The nanobody covers a patch of UPF0102 protein RSc3265, from Ralstonia nicotianae, built from helix, strand and loops. Oily side chains from the helix and strands lie beside exposed loop backbone, and several acidic residues add negative charge. The binder therefore meets greasy surface, unpaired polar backbone and carboxylates close together. All structures and binding effects here are computed, and none has been tested by experiment.

Target sequence: MHAPQPAPSPPGAAATGEAAEDRALRYLQARGLSVIARNYRCKTGEIDLVMRDVAGTLVFVEVRARVARSAQRFGGAAASVTPAKQRRLIAAAEDFLAGHPGEVPACRFDVIAIDGTRIEWMRDAFGVEA

Starting nanobody sequence: EVQLQASGGGFVQPGGSLRLSCAASGSTSNILYIGWFRQAPGKEREFVSAISLVFSGSSYYADSVKGRFTISRDNSKNTVYLQMNSLRAEDTATYYCAPSARFRSPAEYDYWGQGTQVTVSS

Folding the sequences together gives this model.
């Protein structure tokens, strides 16, 4: 039934992750946000989606596929983003903004959690704190 | 290029309060953070507090000042304030404000200006 993969499932894992990100993108677009960038990478981290809301705010989005049931019981997707992951997201956002021409707009971090058919959108899920 | 000027220092007794100002001249449009740092004679400069100009949830404090100091920003001005309450002798230092593109560190900022002196003594 399950044969060992000859390499770490790169095509299947990439397709699964992109499917979740595609669902998150469509979900946010349906709610008025527009895409600025996908899969932004730099040396300090990565951002799944960079979006802009109707007010012009830049929204840095972390997409979490398959949220554990215990995380759902204890505060949802925002409680499951570790401080280390938050620091990497913040660092990647700082890198993205360093290349931004002109005035830098207001910014926030959102989380989209996907568990089967259910999507949860946690707006302003964490701030930049020491 | 932006210039930041710290002001509002002075002499105060322990337990007293001061409000420092950091006024920007020039454009702040590419600044993500404004931070307060302090340096006592013979000591290294240390982080005090920072405010993000762009991120929500945006105020940070060194452990030694949490609960006593409050950083804030005038929404209509390029001015950041540090309200310092319950001042102690160990808060005596020259206070500087600096711009930053990084969360906790203004490592790319080479010029600090003269700062403003805060002296807390009986």
């Amino acid at each position: 039934m399950h044969a060992p993969q000859p390499a770490p499932s790169p095509p299947g894992a990439a397709a699964t992750g992109e499917a979740a990100e595609d669902r998150a993108l469509r979900y946010l677009q349906a709610r008025g946000l527009s895409v600025i960038a996908r899969n932004y990478r730099c040396k300090t981290g990565e951002i799944d989606l960079v979006m802009r809301d109707v007010a012009g705010t830049l929204v840095f989005v972390e997409v979490r596929a398959r949220v554990a049931r215990s995380a759902q019981r204890f505060g949802g997707a925002a409680a499951s983003v570790t401080p280390a992951k938050q620091r990497r997201l913040i660092a990647a956002a700082e890198d993205f903004l360093a290349g931004h021409p002109g005035e830098v707009p207001a910014c926030r971090f959102d989380v989209i959690a996907i568990d089967g058919t259910r999507i949860e959108w946690m707006r302003d899920a964490f701030g930049v704190e020491a | 290029e932006v210039q930041l000027q710290a002001s509002g220092g002075g002499f105060v007794q322990p337990g007293g309060s001061l409000r420092l100002s950091c006024a920007a001249s020039g454009s702040t449009s590419n600044i993500l953070y404004i931070g307060w740092f302090r340096q006592a004679p013979g000591k290294e400069r240390e982080f005090v507090s920072a405010i993000s100009l762009v991120f929500s949830g945006s105020s940070y404090y060194a452990d030694s000042v949490k609960g006593r100091f409050t950083i804030s920003r005038d929404n209509s001005k390029n001015t950041v304030y540090l309200q310092m309450n319950s001042l102690r002798a160990e808060d005596t230092a020259t206070y500087y404000c600096a711009p930053s593109a990084r969360f906790r560190s203004p490592a790319e900022y080479d010029y600090w200006g003269q700062g403003t002196q805060v002296t807390v003594s009986s």

Numbering runs sequentially along each chain, not by an antibody scheme. In the starting model, CDR1 places L32 against the target's E94, L97 and V104, while Y33 hydrogen-bonds to target E94. In CDR2, F55 covers target A93, L97, C107, F109 and V128. V54 and S56 pair backbone to backbone with target C107, and S56 also hydrogen-bonds to target D124. In CDR3, the backbone of F103 bonds to target E94, and its ring lies on target V128, E129 and A130.

## Mutant 1: N30M

This substitution in CDR1 replaces a polar amide with an oily thioether chain. The mutant scores far below the best design so far, which is still the starting design. N30 only grazes target G102 and V104, and with M30 the model finds no reliable placement for the binder. A likely factor is that methionine offers no hydrogen bond to the polar loop nearby. N30 stays.

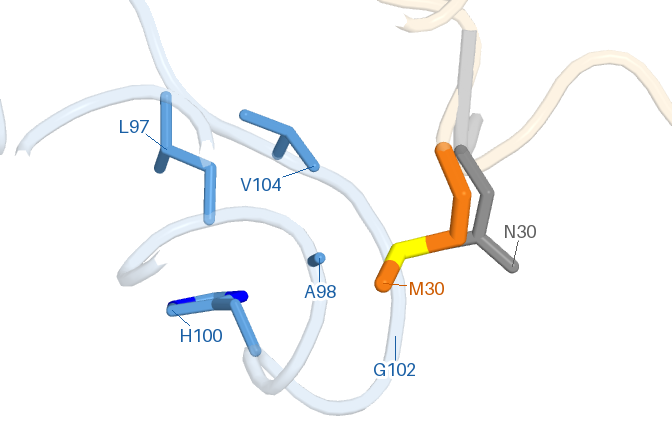
N30M, with the old side chain gray, the new one orange and target residues L97, A98, H100, G102 and V104 blue, laid onto the earlier design's pose. Dashes in these pictures mark polar contacts in a single prediction; only those that persist from model to model count as bonds in the text.

## Mutant 2: F55I

In CDR2, the aromatic F55 becomes the smaller, aliphatic isoleucine. Binding is predicted to be severely impaired. F55 touches five target residues, A93, L97, C107, F109 and V128; I55 leaves the modelled complex without a dependable arrangement. Isoleucine is probably too small, and lacks the ring, to cover the same oily patch. F55 stays.

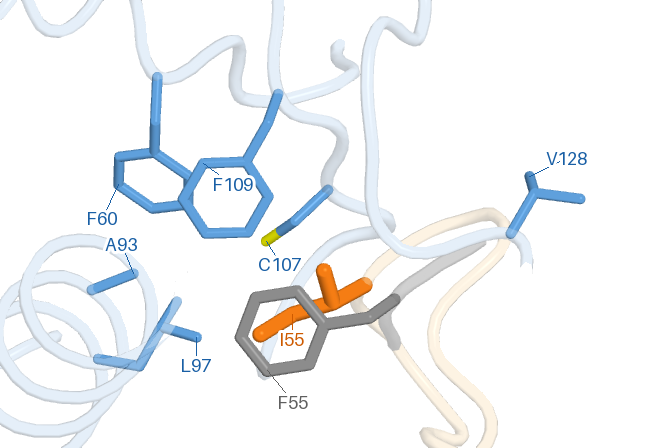
F55I beside target residues F60, A93, L97, C107, F109 and V128.

## Mutant 3: S56M and A101H

One substitution swaps a small polar CDR2 residue for methionine; the other puts histidine in place of a CDR3 alanine. Together they underperform the best design so far by a wide margin in silico. S56 hydrogen-bonds to target D124, whereas A101 only brushes target E94. The new complex is not modelled with confidence. Losing the serine hydroxyl near D124 may hurt, but the two changes cannot be separated. Neither is kept.

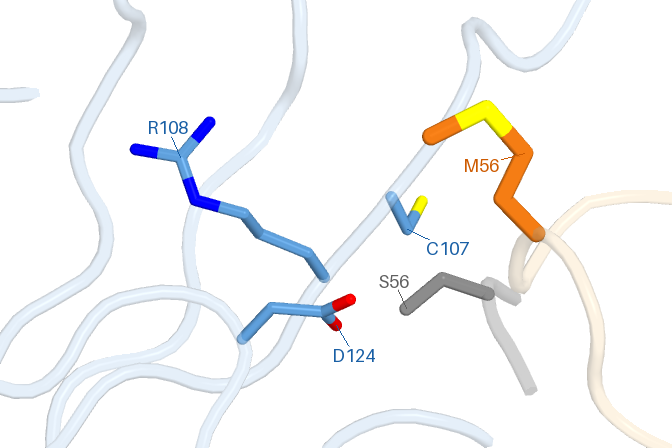
S56M beside target residues C107, R108 and D124.

## Mutant 4: V54T and F103I

V54 in CDR2 becomes threonine, similar in size but more polar, and F103 in CDR3 becomes isoleucine. The pair scores far below the best design so far. V54 rests on target V104 and C107, and F103 on target V128, E129 and A130; the mutant's own contacts cannot be read reliably. Both substitutions plausibly weaken oily contact, one through polarity and one through lost aromatic surface. Both are dropped.

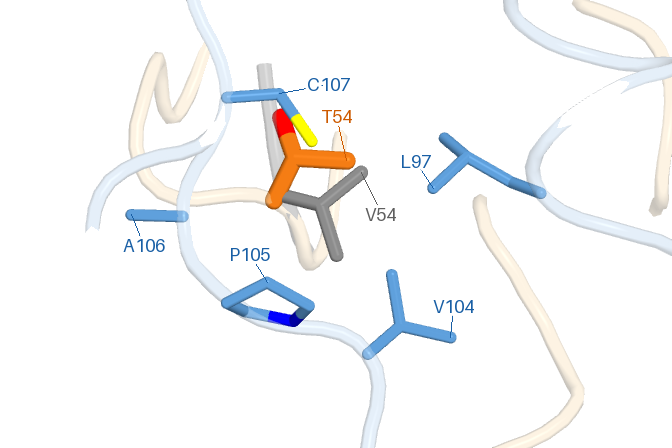
V54T beside target residues L97, V104, P105, A106 and C107, laid onto the earlier design's pose.

## Mutant 5: L32F and Y33F

Two neighbours in CDR1 both become phenylalanine: L32 gains a ring, and Y33 loses its hydroxyl. In silico, this mutant greatly underperforms the best design so far. L32 fits against target E94, L97 and V104, and Y33 hydrogen-bonds to target E94. No trustworthy pose replaces that arrangement. Phenylalanine cannot make the tyrosine's side-chain hydrogen bond, which may matter, though L32F could be equally to blame. Both original residues remain.

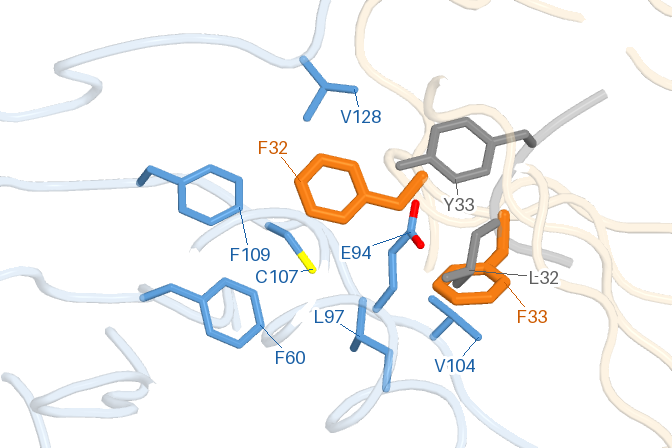
L32F and Y33F beside target residues F60, E94, L97, V104, C107, F109 and V128.

## Mutant 6: F103L and R104F

In CDR3, F103 becomes leucine and the adjacent R104 becomes phenylalanine. Binding is predicted to be much worse. F103 lies on target V128, E129 and A130, while R104 makes only slight contact with target A130. The modelled binder no longer has a well-defined seat. Replacing a charged arginine with an oily ring may suit this partly acidic surface poorly, but the test does not isolate either change. Neither goes forward.

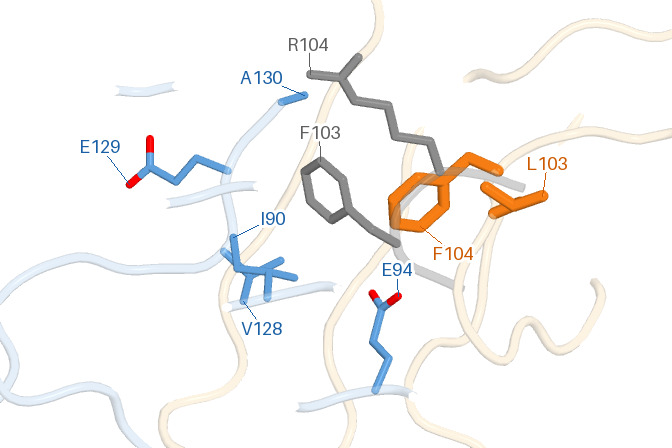
F103L and R104F beside target residues I90, E94, V128, E129 and A130, laid onto the earlier design's pose.

## Mutant 7: Y33D and G57L

Y33 in CDR1 becomes a negatively charged aspartate, and G57 in CDR2 gains a leucine side chain. The mutant scores far below the best design so far. Y33 bonds to target E94 and lies on target V128; G57 merely grazes target G127 and V128. The prediction gives no clear replacement contacts. Aspartate would probably be repelled by E94, though G57L may contribute too. Y33 and G57 stay.

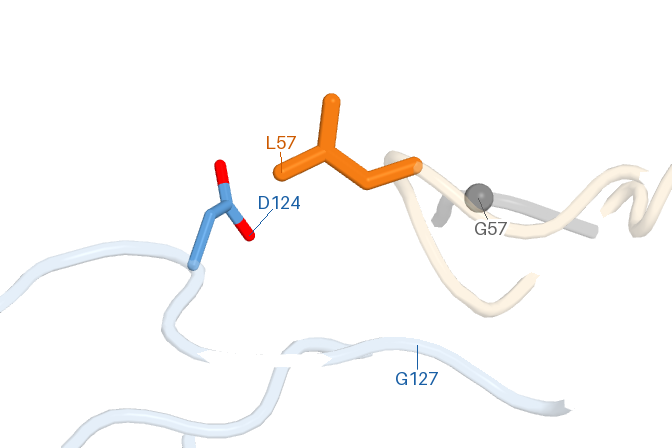
G57L beside target residues D124 and G127.

## Mutant 8: L32S and G57F

L32 shrinks to a polar serine, while G57 takes on a bulky phenylalanine ring. Together, the substitutions are predicted to impair binding strongly. L32 covers target E94, L97 and V104, and G57 has only light contact with target G127 and V128. How the mutant would sit is left unresolved. Serine likely gives up oily contact that leucine supplies, but the ring at 57 is an equally open suspect. The design is unchanged.

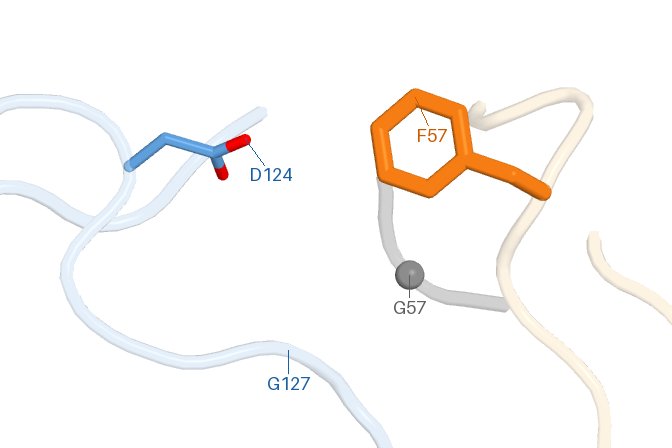
G57F beside target residues D124 and G127, laid onto the earlier design's pose.

## Mutant 9: F55P and A101L

Proline replaces F55 in CDR2, and leucine replaces A101 in CDR3. This mutant falls far short of the best design so far in silico. F55 covers target A93, L97, C107, F109 and V128; A101 has only marginal contact with target E94. No firm binding pose emerges. Proline has neither the ring nor the reach of phenylalanine, a probable handicap, although A101L is untested alone. F55 and A101 are retained.

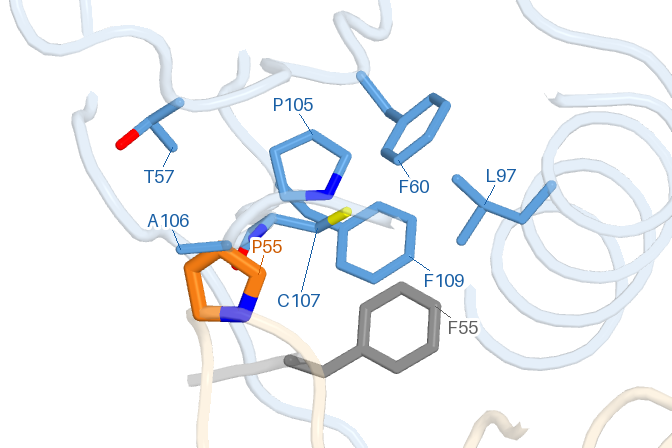
F55P beside target residues T57, F60, L97, P105, A106, C107 and F109, laid onto the earlier design's pose.

## Mutant 10: L32D and R102P

L32 in CDR1 becomes aspartate, and R102 in CDR3 becomes proline. Predicted binding drops sharply. L32 sits against target E94, L97 and V104, while R102 lightly touches target E94 and D95. The model cannot place the mutant convincingly. Both substitutions make the binder less positive near acidic residues, which is a reasonable suspicion for the loss. They are not adopted.

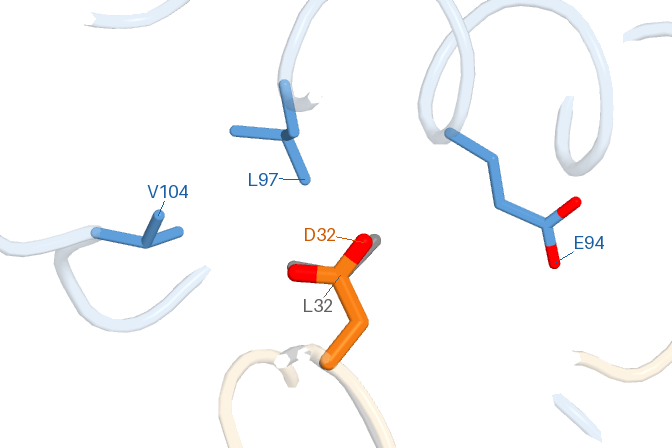
L32D beside target residues E94, L97 and V104, laid onto the earlier design's pose.

## Mutant 11: N30R

Here N30 in CDR1 becomes arginine, long and positively charged. The mutant outperforms the best design so far in silico and takes its place. N30 has only faint contact with target G102 and V104; the R30 side chain hydrogen-bonds to the backbone of target L97, A98, H100 and G102, and rests on V104. Arginine's several hydrogen-bonding groups probably suit this exposed backbone. R30 is carried forward.

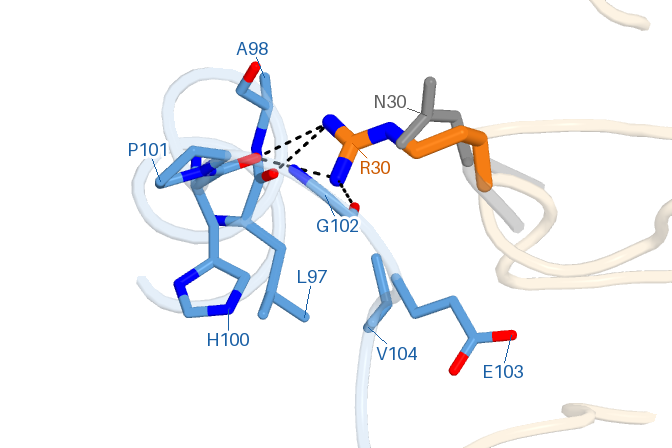
N30R beside target residues L97, A98, H100, P101, G102, E103 and V104.

## Mutant 12: G57A and S100V

G57 in CDR2 gains a methyl group, and S100 in CDR3 becomes valine. The pair is predicted to improve binding and becomes the best design so far. Yet G57 gives up a backbone-to-backbone hydrogen bond with target E129, leaving A57 with slight contact there, and residue 100 has no steady target contact before or after. The contacts do not explain the gain. Both substitutions are carried forward.

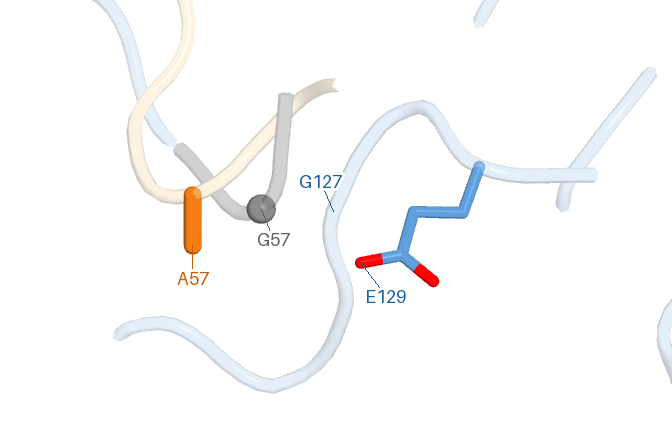
G57A beside target residues G127 and E129.

## Mutant 13: R30K and F103W

R30 becomes lysine, keeping its positive charge, and F103 becomes the larger tryptophan. The mutant scores below the best design so far. The R30 side chain bonds to the backbone of target A98, H100 and G102; K30 keeps only G102. W103 retains its backbone bond to target E94 and its contact with V128, but loses E129. Lysine's fewer hydrogen-bonding groups may account for part of the drop. R30 and F103 stay.

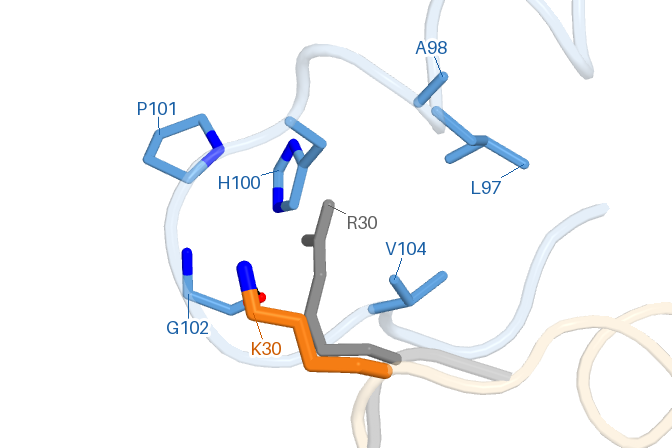
R30K beside target residues L97, A98, H100, P101, G102 and V104.

## Mutant 14: S56R and A57P

S56 becomes a long, positive arginine, and its neighbour A57 becomes proline. In silico, the mutant underperforms the best design so far. R56 gains a salt bridge with target D124 and a backbone-to-backbone bond with target V128. Elsewhere, F55 loses target F60, and F103 loses its backbone bond to E94 and its contact with E129. The new charge pairing apparently does not repay those losses. Neither substitution is kept.

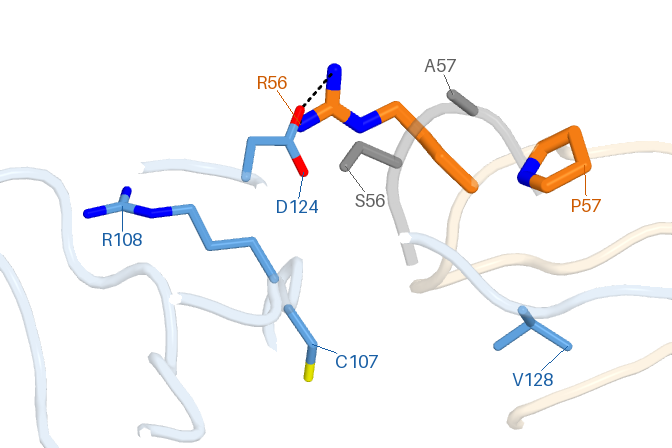
S56R and A57P beside target residues C107, R108, D124 and V128.

## Mutant 15: S56R and A107S

S56R returns, now with a small polar serine replacing A107 in CDR3. The mutant scores level with the best design so far. R56 forms a salt bridge with target D124, where S56 has only light contact, while residue 107 has no steady target contact in either version. The salt bridge brings no visible net benefit. With no gain, the pair is left out.

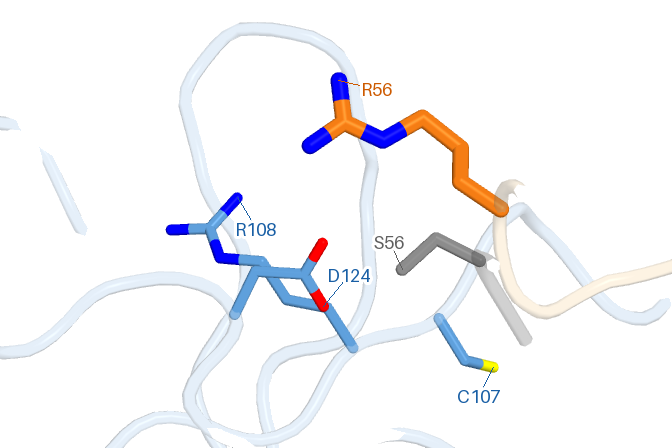
S56R beside target residues C107, R108 and D124.

## Mutant 16: F103L and A107S

In CDR3, F103 becomes the smaller leucine and A107 becomes serine. The mutant scores above the best design so far and replaces it. L103 keeps the backbone bond to target E94 and the contact with V128, but loses E129. R102 gains a salt bridge with target D95, and the R104 side chain bonds to the V128 backbone; R30 loses A98. The new arginine contacts may outweigh the losses. Both substitutions are carried forward, their separate effects unknown.

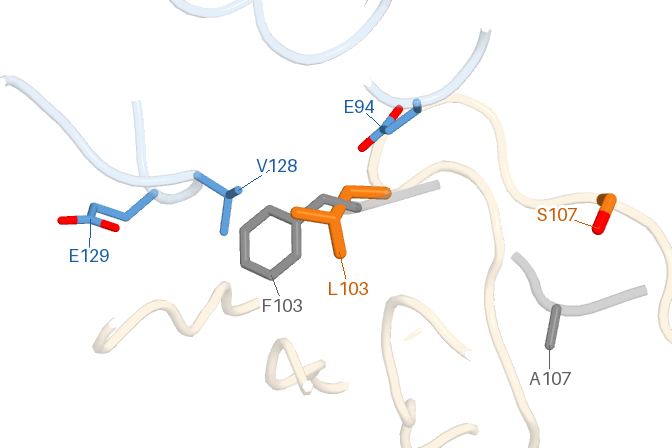
F103L and A107S beside target residues E94, V128 and E129.

## Mutant 17: S56R

S56 becomes arginine by itself, on the design that now carries L103 and S107. Binding is predicted to be impaired relative to the best design so far. R56 exchanges the serine's hydrogen bond to target D124 for a salt bridge, but R104 loses its side-chain bonds to the backbone of target V128 and A130. Those lost bonds plausibly cost more than the added charge pairing returns. S56 stays.

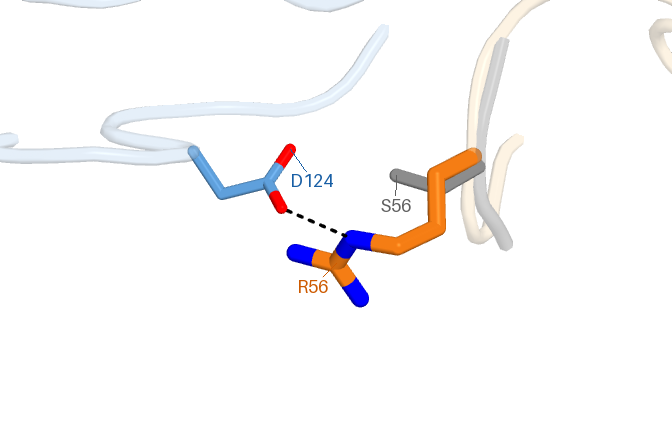
S56R beside target residue D124.

## The final design

The overall best is the design from mutant 16, with N30R, G57A, S100V, F103L and A107S. It is predicted to bind far better than the starting design, with a confidently modelled interface.

Final nanobody sequence: EVQLQASGGGFVQPGGSLRLSCAASGSTSRILYIGWFRQAPGKEREFVSAISLVFSASSYYADSVKGRFTISRDNSKNTVYLQMNSLRAEDTATYYCAPVARLRSPSEYDYWGQGTQVTVSS

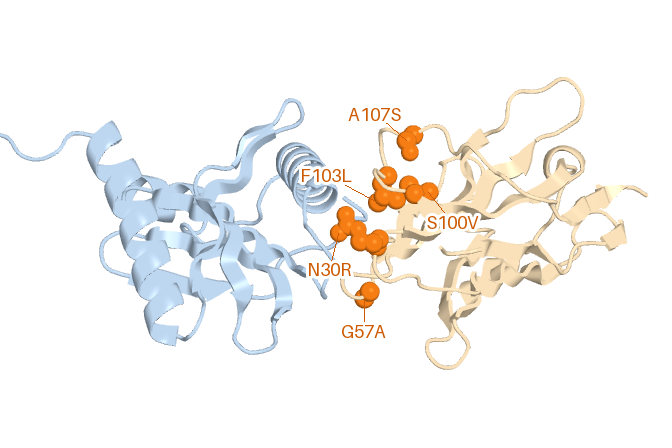
The whole final complex, with the target pale blue, the binder pale orange and the side chains that differ from the start shown as orange spheres.

## What this target wants from a binder

The predictions favor an oily centre surrounded by well-placed polar and positive groups. At position 55, they favor phenylalanine over the target's L97, C107, F109 and V128; isoleucine alone fares far worse. Leucine at 32 and tyrosine at 33 also look worth keeping, as does valine at 54, though their replacements were tested only in pairs.

Position 30 gives the clearest lesson: arginine, which can bond to the target's loop backbone, beats asparagine, while methionine does badly. Lysine looks weaker, but was tried only alongside F103W. At 56, small serine beside target D124 is the safer choice, since arginine never brings a gain despite its salt bridge.

In CDR3, leucine at 103 works alongside S107 but fails alongside R104F, so its value depends on context or partner. Arginines at 102 and 104 are worth preserving for their predicted contacts with target D95 and the V128 and A130 backbone. Alanine at 57 is accepted together with V100, for reasons the contacts do not show. The main things to avoid are negative charge near target E94, lost aromatic cover at 55, and new salt bridges that disturb contacts elsewhere.